# Nanobody variants against a Runella nucleotidyltransferase domain

The target is the polymerase beta nucleotidyltransferase domain-containing protein from Runella, possibly one domain of it.

Target sequence: MQSLTTIIQYLENSLFFQTYNLEKIGIFGSVAREEDANDLDLLIDGDPSDFKKWIQFKEKIEADLAIKVDIMFEKYADPIILYRAKKDLIYATRH

Starting nanobody, numbered sequentially like the target: EVQLVESGGGLVQTGDSLRLSCAASGSIGRIDYMAWFRQAPGKQRELVARVSSSGSTTYADFAKVRFTISRDTAKQTVYLQMSSLRPEDTAVYYCAVLTGGFLYWGQGTQVTVSS

Predicted starting complex, target first:
Amino acid sequence: MQSLTTIIQYLENSLFFQTYNLEKIGIFGSVAREEDANDLDLLIDGDPSDFKKWIQFKEKIEADLAIKVDIMFEKYADPIILYRAKKDLIYATRH
Amino acid sequence: EVQLVESGGGLVQTGDSLRLSCAASGSIGRIDYMAWFRQAPGKQRELVARVSSSGSTTYADFAKVRFTISRDTAKQTVYLQMSSLRPEDTAVYYCAVLTGGFLYWGQGTQVTVSS
């Protein structure tokens, strides 16, 4: 399992922010708590209607980090799940 | 966890019709969108059609005349009716679902159109 620090560095050193027009990518769940994790949970403030874009985004990260990626879109998130996610939330940011 | 199972693919001839189905199961919250994508060998994955919770549809240009997306809310199933199939429609067809804020997609079903 990649460490939280490694995952942040990967995201911030990649072209994801430019390619996907993002300012930040939220990390939550077990990875953000630095626990053993079966998946990488990401919080995105973006438009989910462009499914092609987000499938490519998810698959690139899965290939590079060898981990299942789940993407949660903030605007459509279940309020209870979003509340719990925000307790752990750590951001990779555009520089 | 949501599972998506696509079915209905197969080998057909140019001009034939097929209906693809995608059944969603598991811990399904509100479904905001369901969609079909396809990926031909060596090509990027592309949208075929999308339907929102309100019933609004969006089609790729290649699909808007020949394909129809529909959903059965009671069965949590989305369909893609494909007509006048052409060899260039040969691809793996995937369904995708946005539910509970999360995006899921299935393993795909192969459609092969021979000349």

All structures and outcomes here are model predictions, and experiments might show otherwise.

## G100M/G101N

What happens when neighboring CDR3 glycines gain side chains? Predicted affinity falls sharply with G100M/G101N. In the starting design, binder G100 only grazes target Y76, A77 and D78, while G101 forms backbone hydrogen bonds with target F73 and Y76. The variant has no reliable pose. Side chains may crowd this close backbone approach.

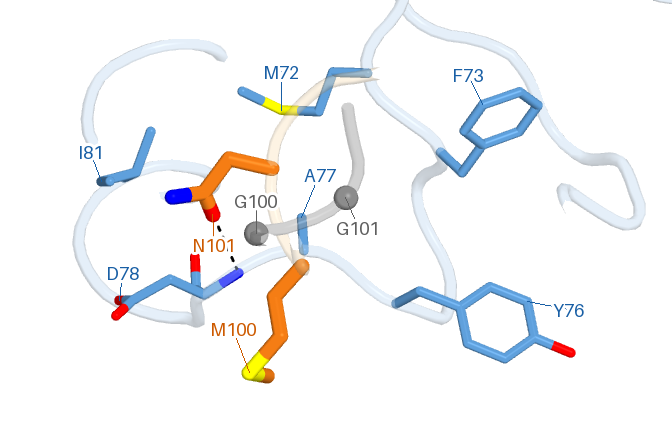
G100M/G101N near target F73, Y76 and D78, with old side chains gray, new ones orange and target residues blue. Only one of the repeated predictions is pictured each time, with dashes for its possible hydrogen bonds; a bond that most other predictions lack is treated as absent in the text.

## R50S/F102G

How does the binder respond to smaller residues in CDR2 and CDR3? R50S/F102G ranks far worse. Binder R50 rests against target S49 and hydrogen-bonds to its backbone, while F102 covers target F28, D70, I71 and M72. The variant cannot be placed confidently, and either loss of side-chain bulk could be responsible.

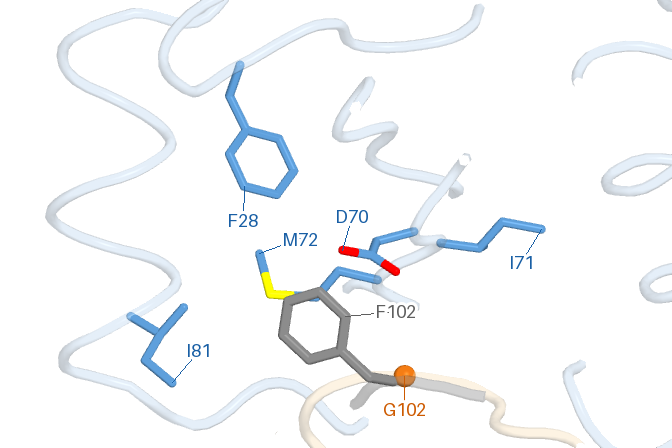
F102G, laid onto the earlier pose, beside target F28, D70, I71 and M72.

## D32E/F102L

What about the more conservative D32E/F102L? Predicted affinity decreases. Binder D32, in CDR1, lies against target Y76, and glutamate lengthens it without changing its charge. Leucine keeps position 102 hydrophobic but may cover less of the target than the ring does. With the pose uncertain, neither effect can be confirmed.

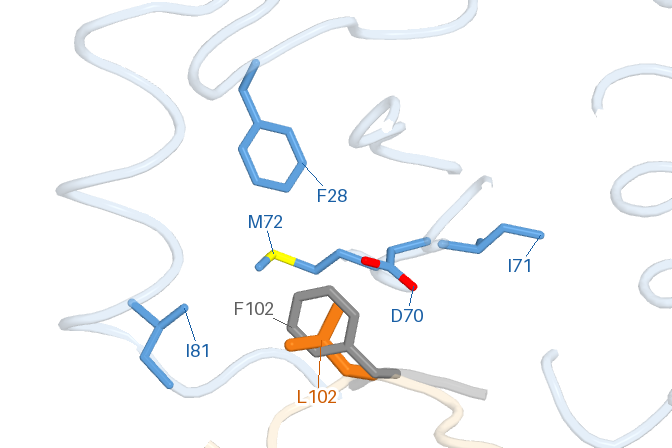
F102L beside target F28, I71 and M72.

## D32F/G101I

How do hydrophobic replacements fare at binder positions 32 and 101? D32F/G101I is expected to be a much weaker binder. Phenylalanine could in principle stack on target Y76, but branched isoleucine may disturb the backbone bonds that G101 makes. No dependable pose emerges to distinguish these effects.

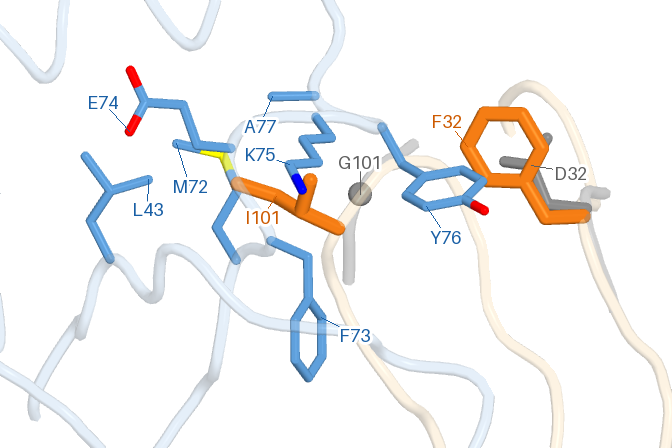
D32F/G101I, laid onto the earlier pose, near target F73 and Y76.

## L98G/G101R

What if CDR3 loses a side chain in one place and gains one in another? With L98G/G101R, predicted affinity drops steeply. Binder L98 nestles among target P48, F51, F73 and Y76, a largely nonpolar patch that glycine cannot fill. Arginine also brings bulk and charge to position 101. Either could explain the unresolved pose.

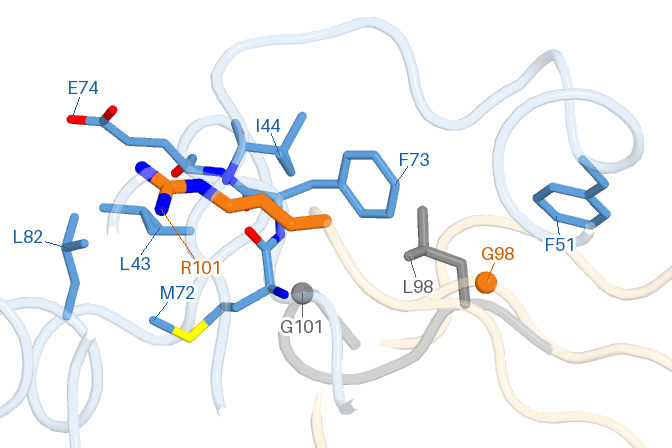
L98G/G101R, laid onto the earlier pose, near target F51, M72 and F73.

## D32E/G101V

Does D32E behave differently when paired with valine at 101? D32E/G101V ranks far worse, and its placement is uncertain. The result is poorer than for D32E/F102L, suggesting that the backbone approach to target F73 and Y76 is especially sensitive. The starting design remains the incumbent.

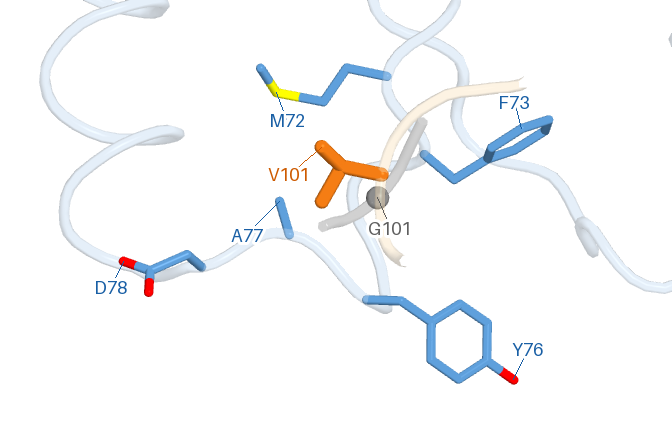
G101V beside target M72, F73 and Y76.

## Y33M

What does exchanging a CDR1 tyrosine for methionine do? Predicted affinity rises, and Y33M becomes the incumbent. Binder Y33 touches target F51 and Y76 and hydrogen-bonds to the latter. Methionine gives up that bond, keeps both aromatic neighbors and also reaches target S49. Its flexible chain may fit these particular surroundings more easily.

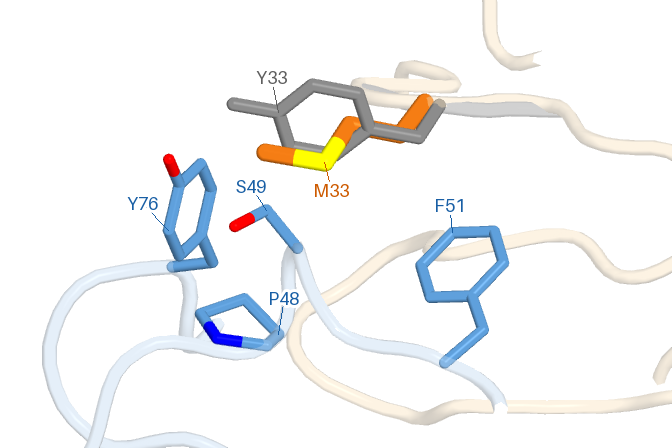
Y33M among target P48, S49, F51 and Y76.

## F102K

Can lysine stand in for the CDR3 phenylalanine? F102K ranks worse than the incumbent and yields no trustworthy pose. Although target D70 offers a nearby negative charge, the ring's other partners, target F28, I71 and M72, are hydrophobic. This single replacement suggests that nonpolar coverage matters more here than a possible salt bridge.

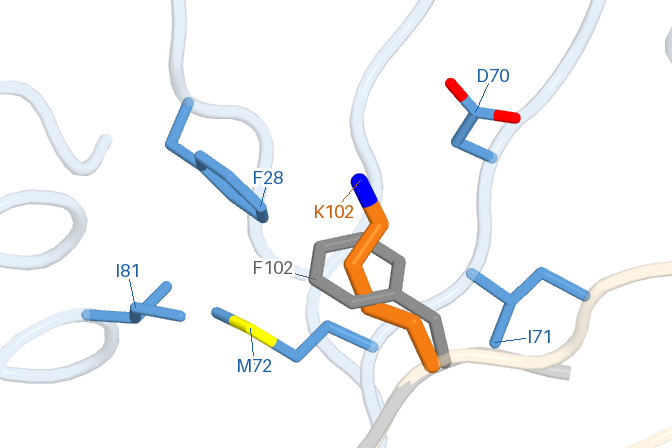
F102K near target F28, D70, I71 and M72.

## M33H/L103I

What follows from histidine in CDR1 and a shifted branch point in CDR3? M33H/L103I lowers predicted affinity. Binder H33 retains target F51 and Y76 but loses S49. Binder L103 touches target F51 and F73 and makes a backbone hydrogen bond with I71, whereas isoleucine keeps only F73. Framework R45 also loses its hydrogen bond to target K52 and its salt bridge with E59, so the cost may be spread widely.

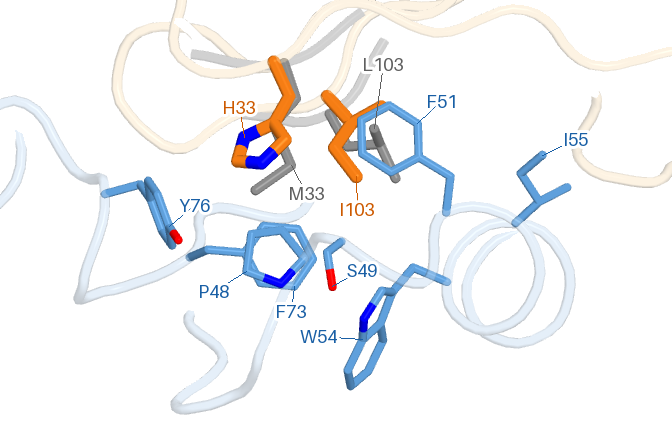
M33H/L103I near target S49, F51, F73 and Y76.

## G101T/F102K

How does adding G101T change the lysine variant? G101T/F102K ranks far worse than the incumbent, a larger drop than with F102K alone. The pose is again uncertain, but the comparison points to a cost from threonine itself. Glycine may permit the backbone shape needed to meet target F73 and Y76.

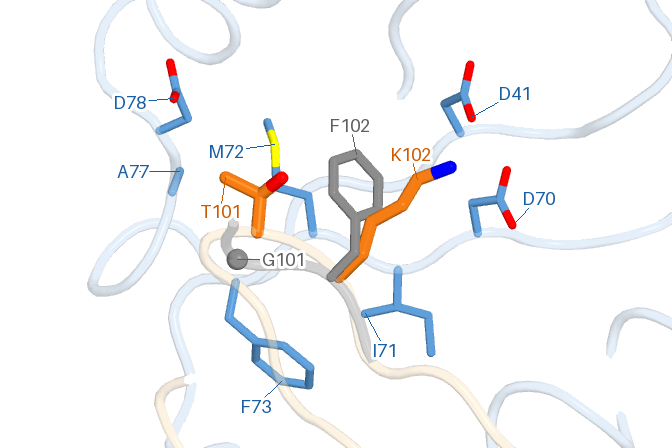
G101T/F102K, laid onto the earlier pose, near target D70, M72 and F73.

## G100L/F102V

What happens with aliphatic residues on both sides of binder G101? Predicted affinity decreases with G100L/F102V. In the incumbent, binder G100 has a backbone hydrogen bond with target D78, which L100 exchanges for simple contact. V102 reaches only target M72, leaving F28, D70 and I71. Binder R30 gains a hydrogen bond to the backbone of target Y76, while R45 loses its own to target K52. The reduced coverage at 102 is a plausible cause.

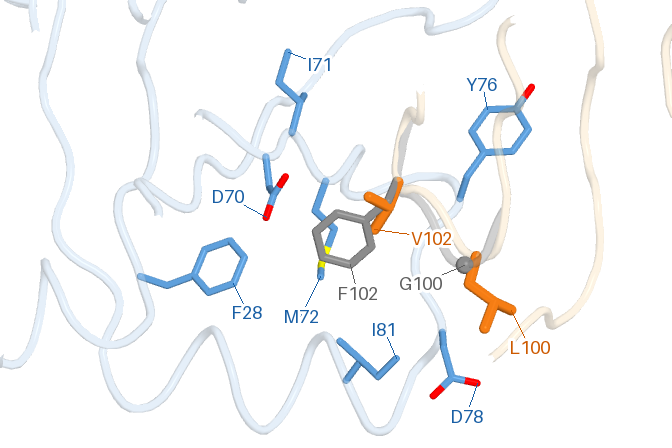
G100L/F102V near target F28, I71, M72 and D78.

## A96L/G100S

And if two small CDR3 residues grow, as in A96L/G100S? This variant is expected to be a stronger binder and becomes the incumbent. Binder A96 touches target F51, and leucine extends to I55 as well, plausibly filling hydrophobic space along that helix. S100 preserves the backbone bond with target D78.

Elsewhere, binder R30 gains a hydrogen bond to the backbone of target Y76, R50 shifts its packing from target S49 to F51, and R45 loses its bond to target K52. Neither replacement can be credited alone.

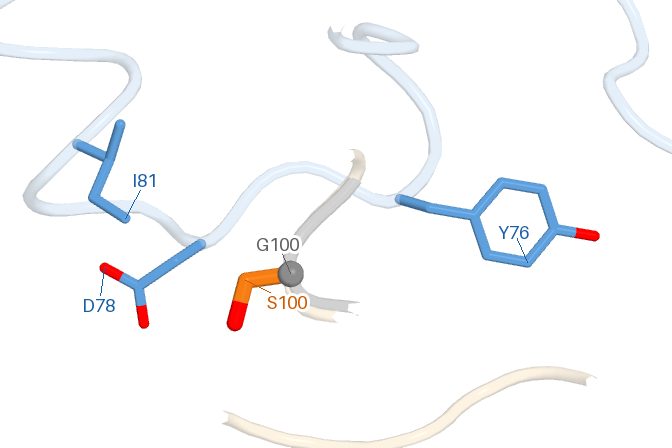
G100S beside target Y76, D78 and I81.

## A35M/R50K

What comes of a longer CDR1 side chain together with a different basic residue in CDR2? Predicted affinity increases greatly, making A35M/R50K the incumbent. Binder M35 contacts target F51 as alanine does, but offers more nonpolar surface. K50 merely brushes target S49, giving up arginine's backbone hydrogen bond there and its contact with F51.

Binder M33 and L103 also leave target F51, while R45 settles against target K52. Methionine may take over the space around F51, though the contacts do not explain so large a gain or divide it between the replacements.

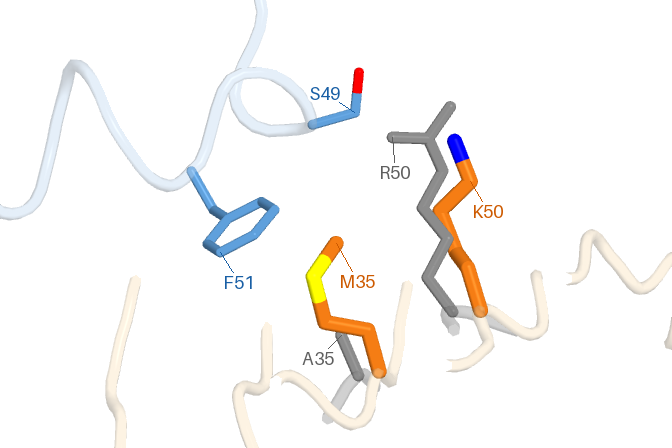
A35M/R50K beside target S49 and F51.

## S100I

How does isoleucine compare with serine at binder position 100? S100I leaves predicted affinity about the same, so serine stays. The backbone bond with target D78 persists, and isoleucine adds side-chain contact with target D78 and I81. Other contacts shift, including binder L96 leaving target F51. The extra bulk appears tolerated without bringing a net benefit.

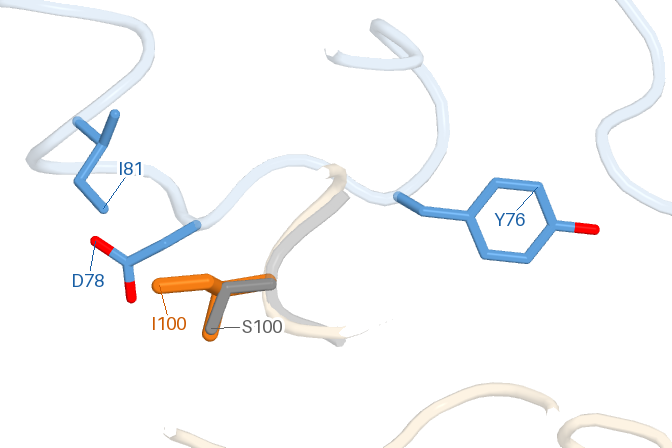
S100I near target Y76, D78 and I81.

## L98I

Are leucine and isoleucine interchangeable at position 98 in CDR3? L98I ranks worse, and the incumbent stands. Isoleucine keeps leucine's contacts with target P48 and Y76 and adds F73. Binder K50 gains a hydrogen bond to target S49 and L96 reaches target I55, while M33 loses target S49. These contacts do not explain the decline, though branching nearer the backbone may strain the loop.

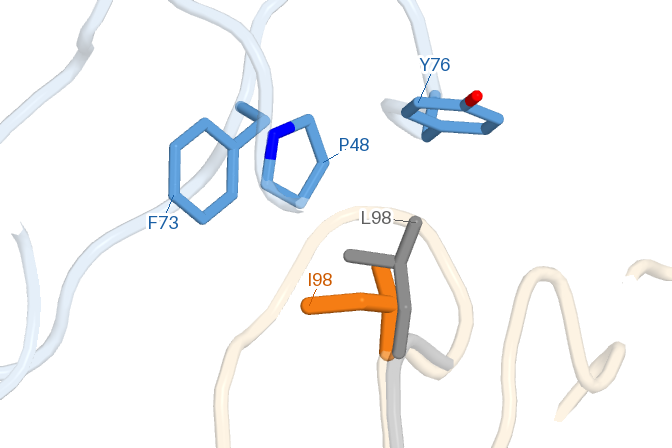
L98I among target P48, F73 and Y76.

## M33Y

What happens when tyrosine returns to CDR1 in its new surroundings? M33Y ranks about the same, and methionine is retained. Binder M33 now touches only target S49, whereas tyrosine hydrogen-bonds to the backbone of target P48. Methionine's earlier advantage therefore seems to depend on its neighbors, perhaps fading once position 33 no longer meets target F51.

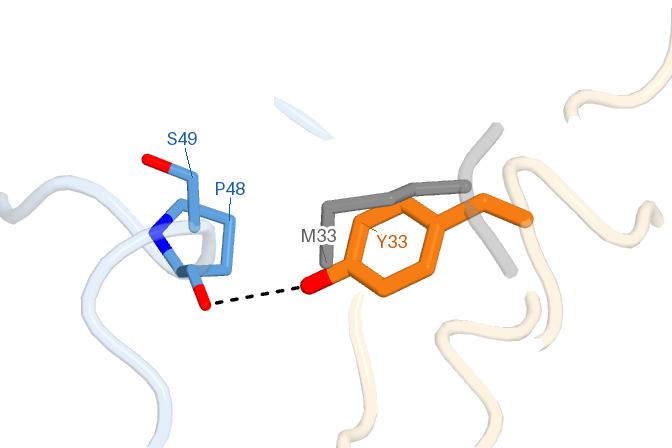
M33Y beside target P48 and S49.

## The final design and what the target favors

The best design overall carries Y33M/A35M/R50K/A96L/G100S. It ranks far better than the start, and its interface is predicted with confidence.

Final sequence: EVQLVESGGGLVQTGDSLRLSCAASGSIGRIDMMMWFRQAPGKQRELVAKVSSSGSTTYADFAKVRFTISRDTAKQTVYLQMSSLRPEDTAVYYCLVLTSGFLYWGQGTQVTVSS

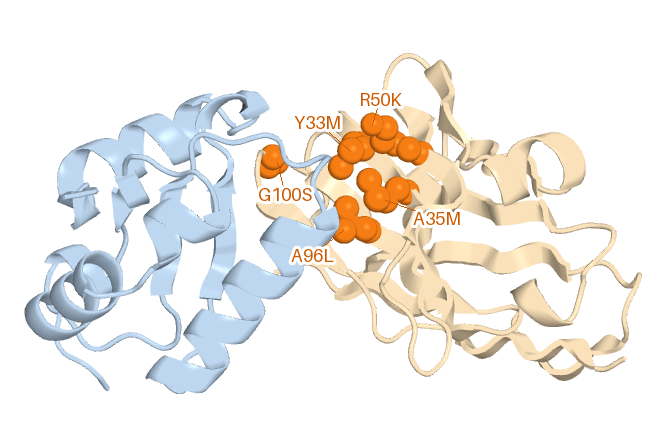
The final complex, with the target pale blue, the binder pale orange and side chains that differ from the start as orange spheres.

The predictions favor hydrophobic coverage of the target helix bearing F51 and I55. Binder M35, F37, L47 and L96 surround F51, while F37, R45 and W105 meet I55. M35 and L96 arrive together with K50 and S100, respectively, so the evidence supports them as pairs. Salt bridges from binder E1 to target K68 and from R45 to target E59 complete the interface, though neither binder position is varied.

In CDR3, the predictions favor glycine at 101 for backbone bonding to target F73 and Y76, and phenylalanine at 102 over target F28, I71 and M72. Leucine is preferred at 98, against target P48 and Y76. Keeping L103 and D32 is the cautious choice, since each is changed only in combination. There is more freedom at binder position 100, where serine and isoleucine both keep the backbone bond to target D78, and at 33, where methionine and tyrosine end up comparable.

The changes to avoid, by these predictions, are adding a side chain at 101, putting a smaller or charged residue at 102, and moving to isoleucine at 98, even though it makes an additional contact.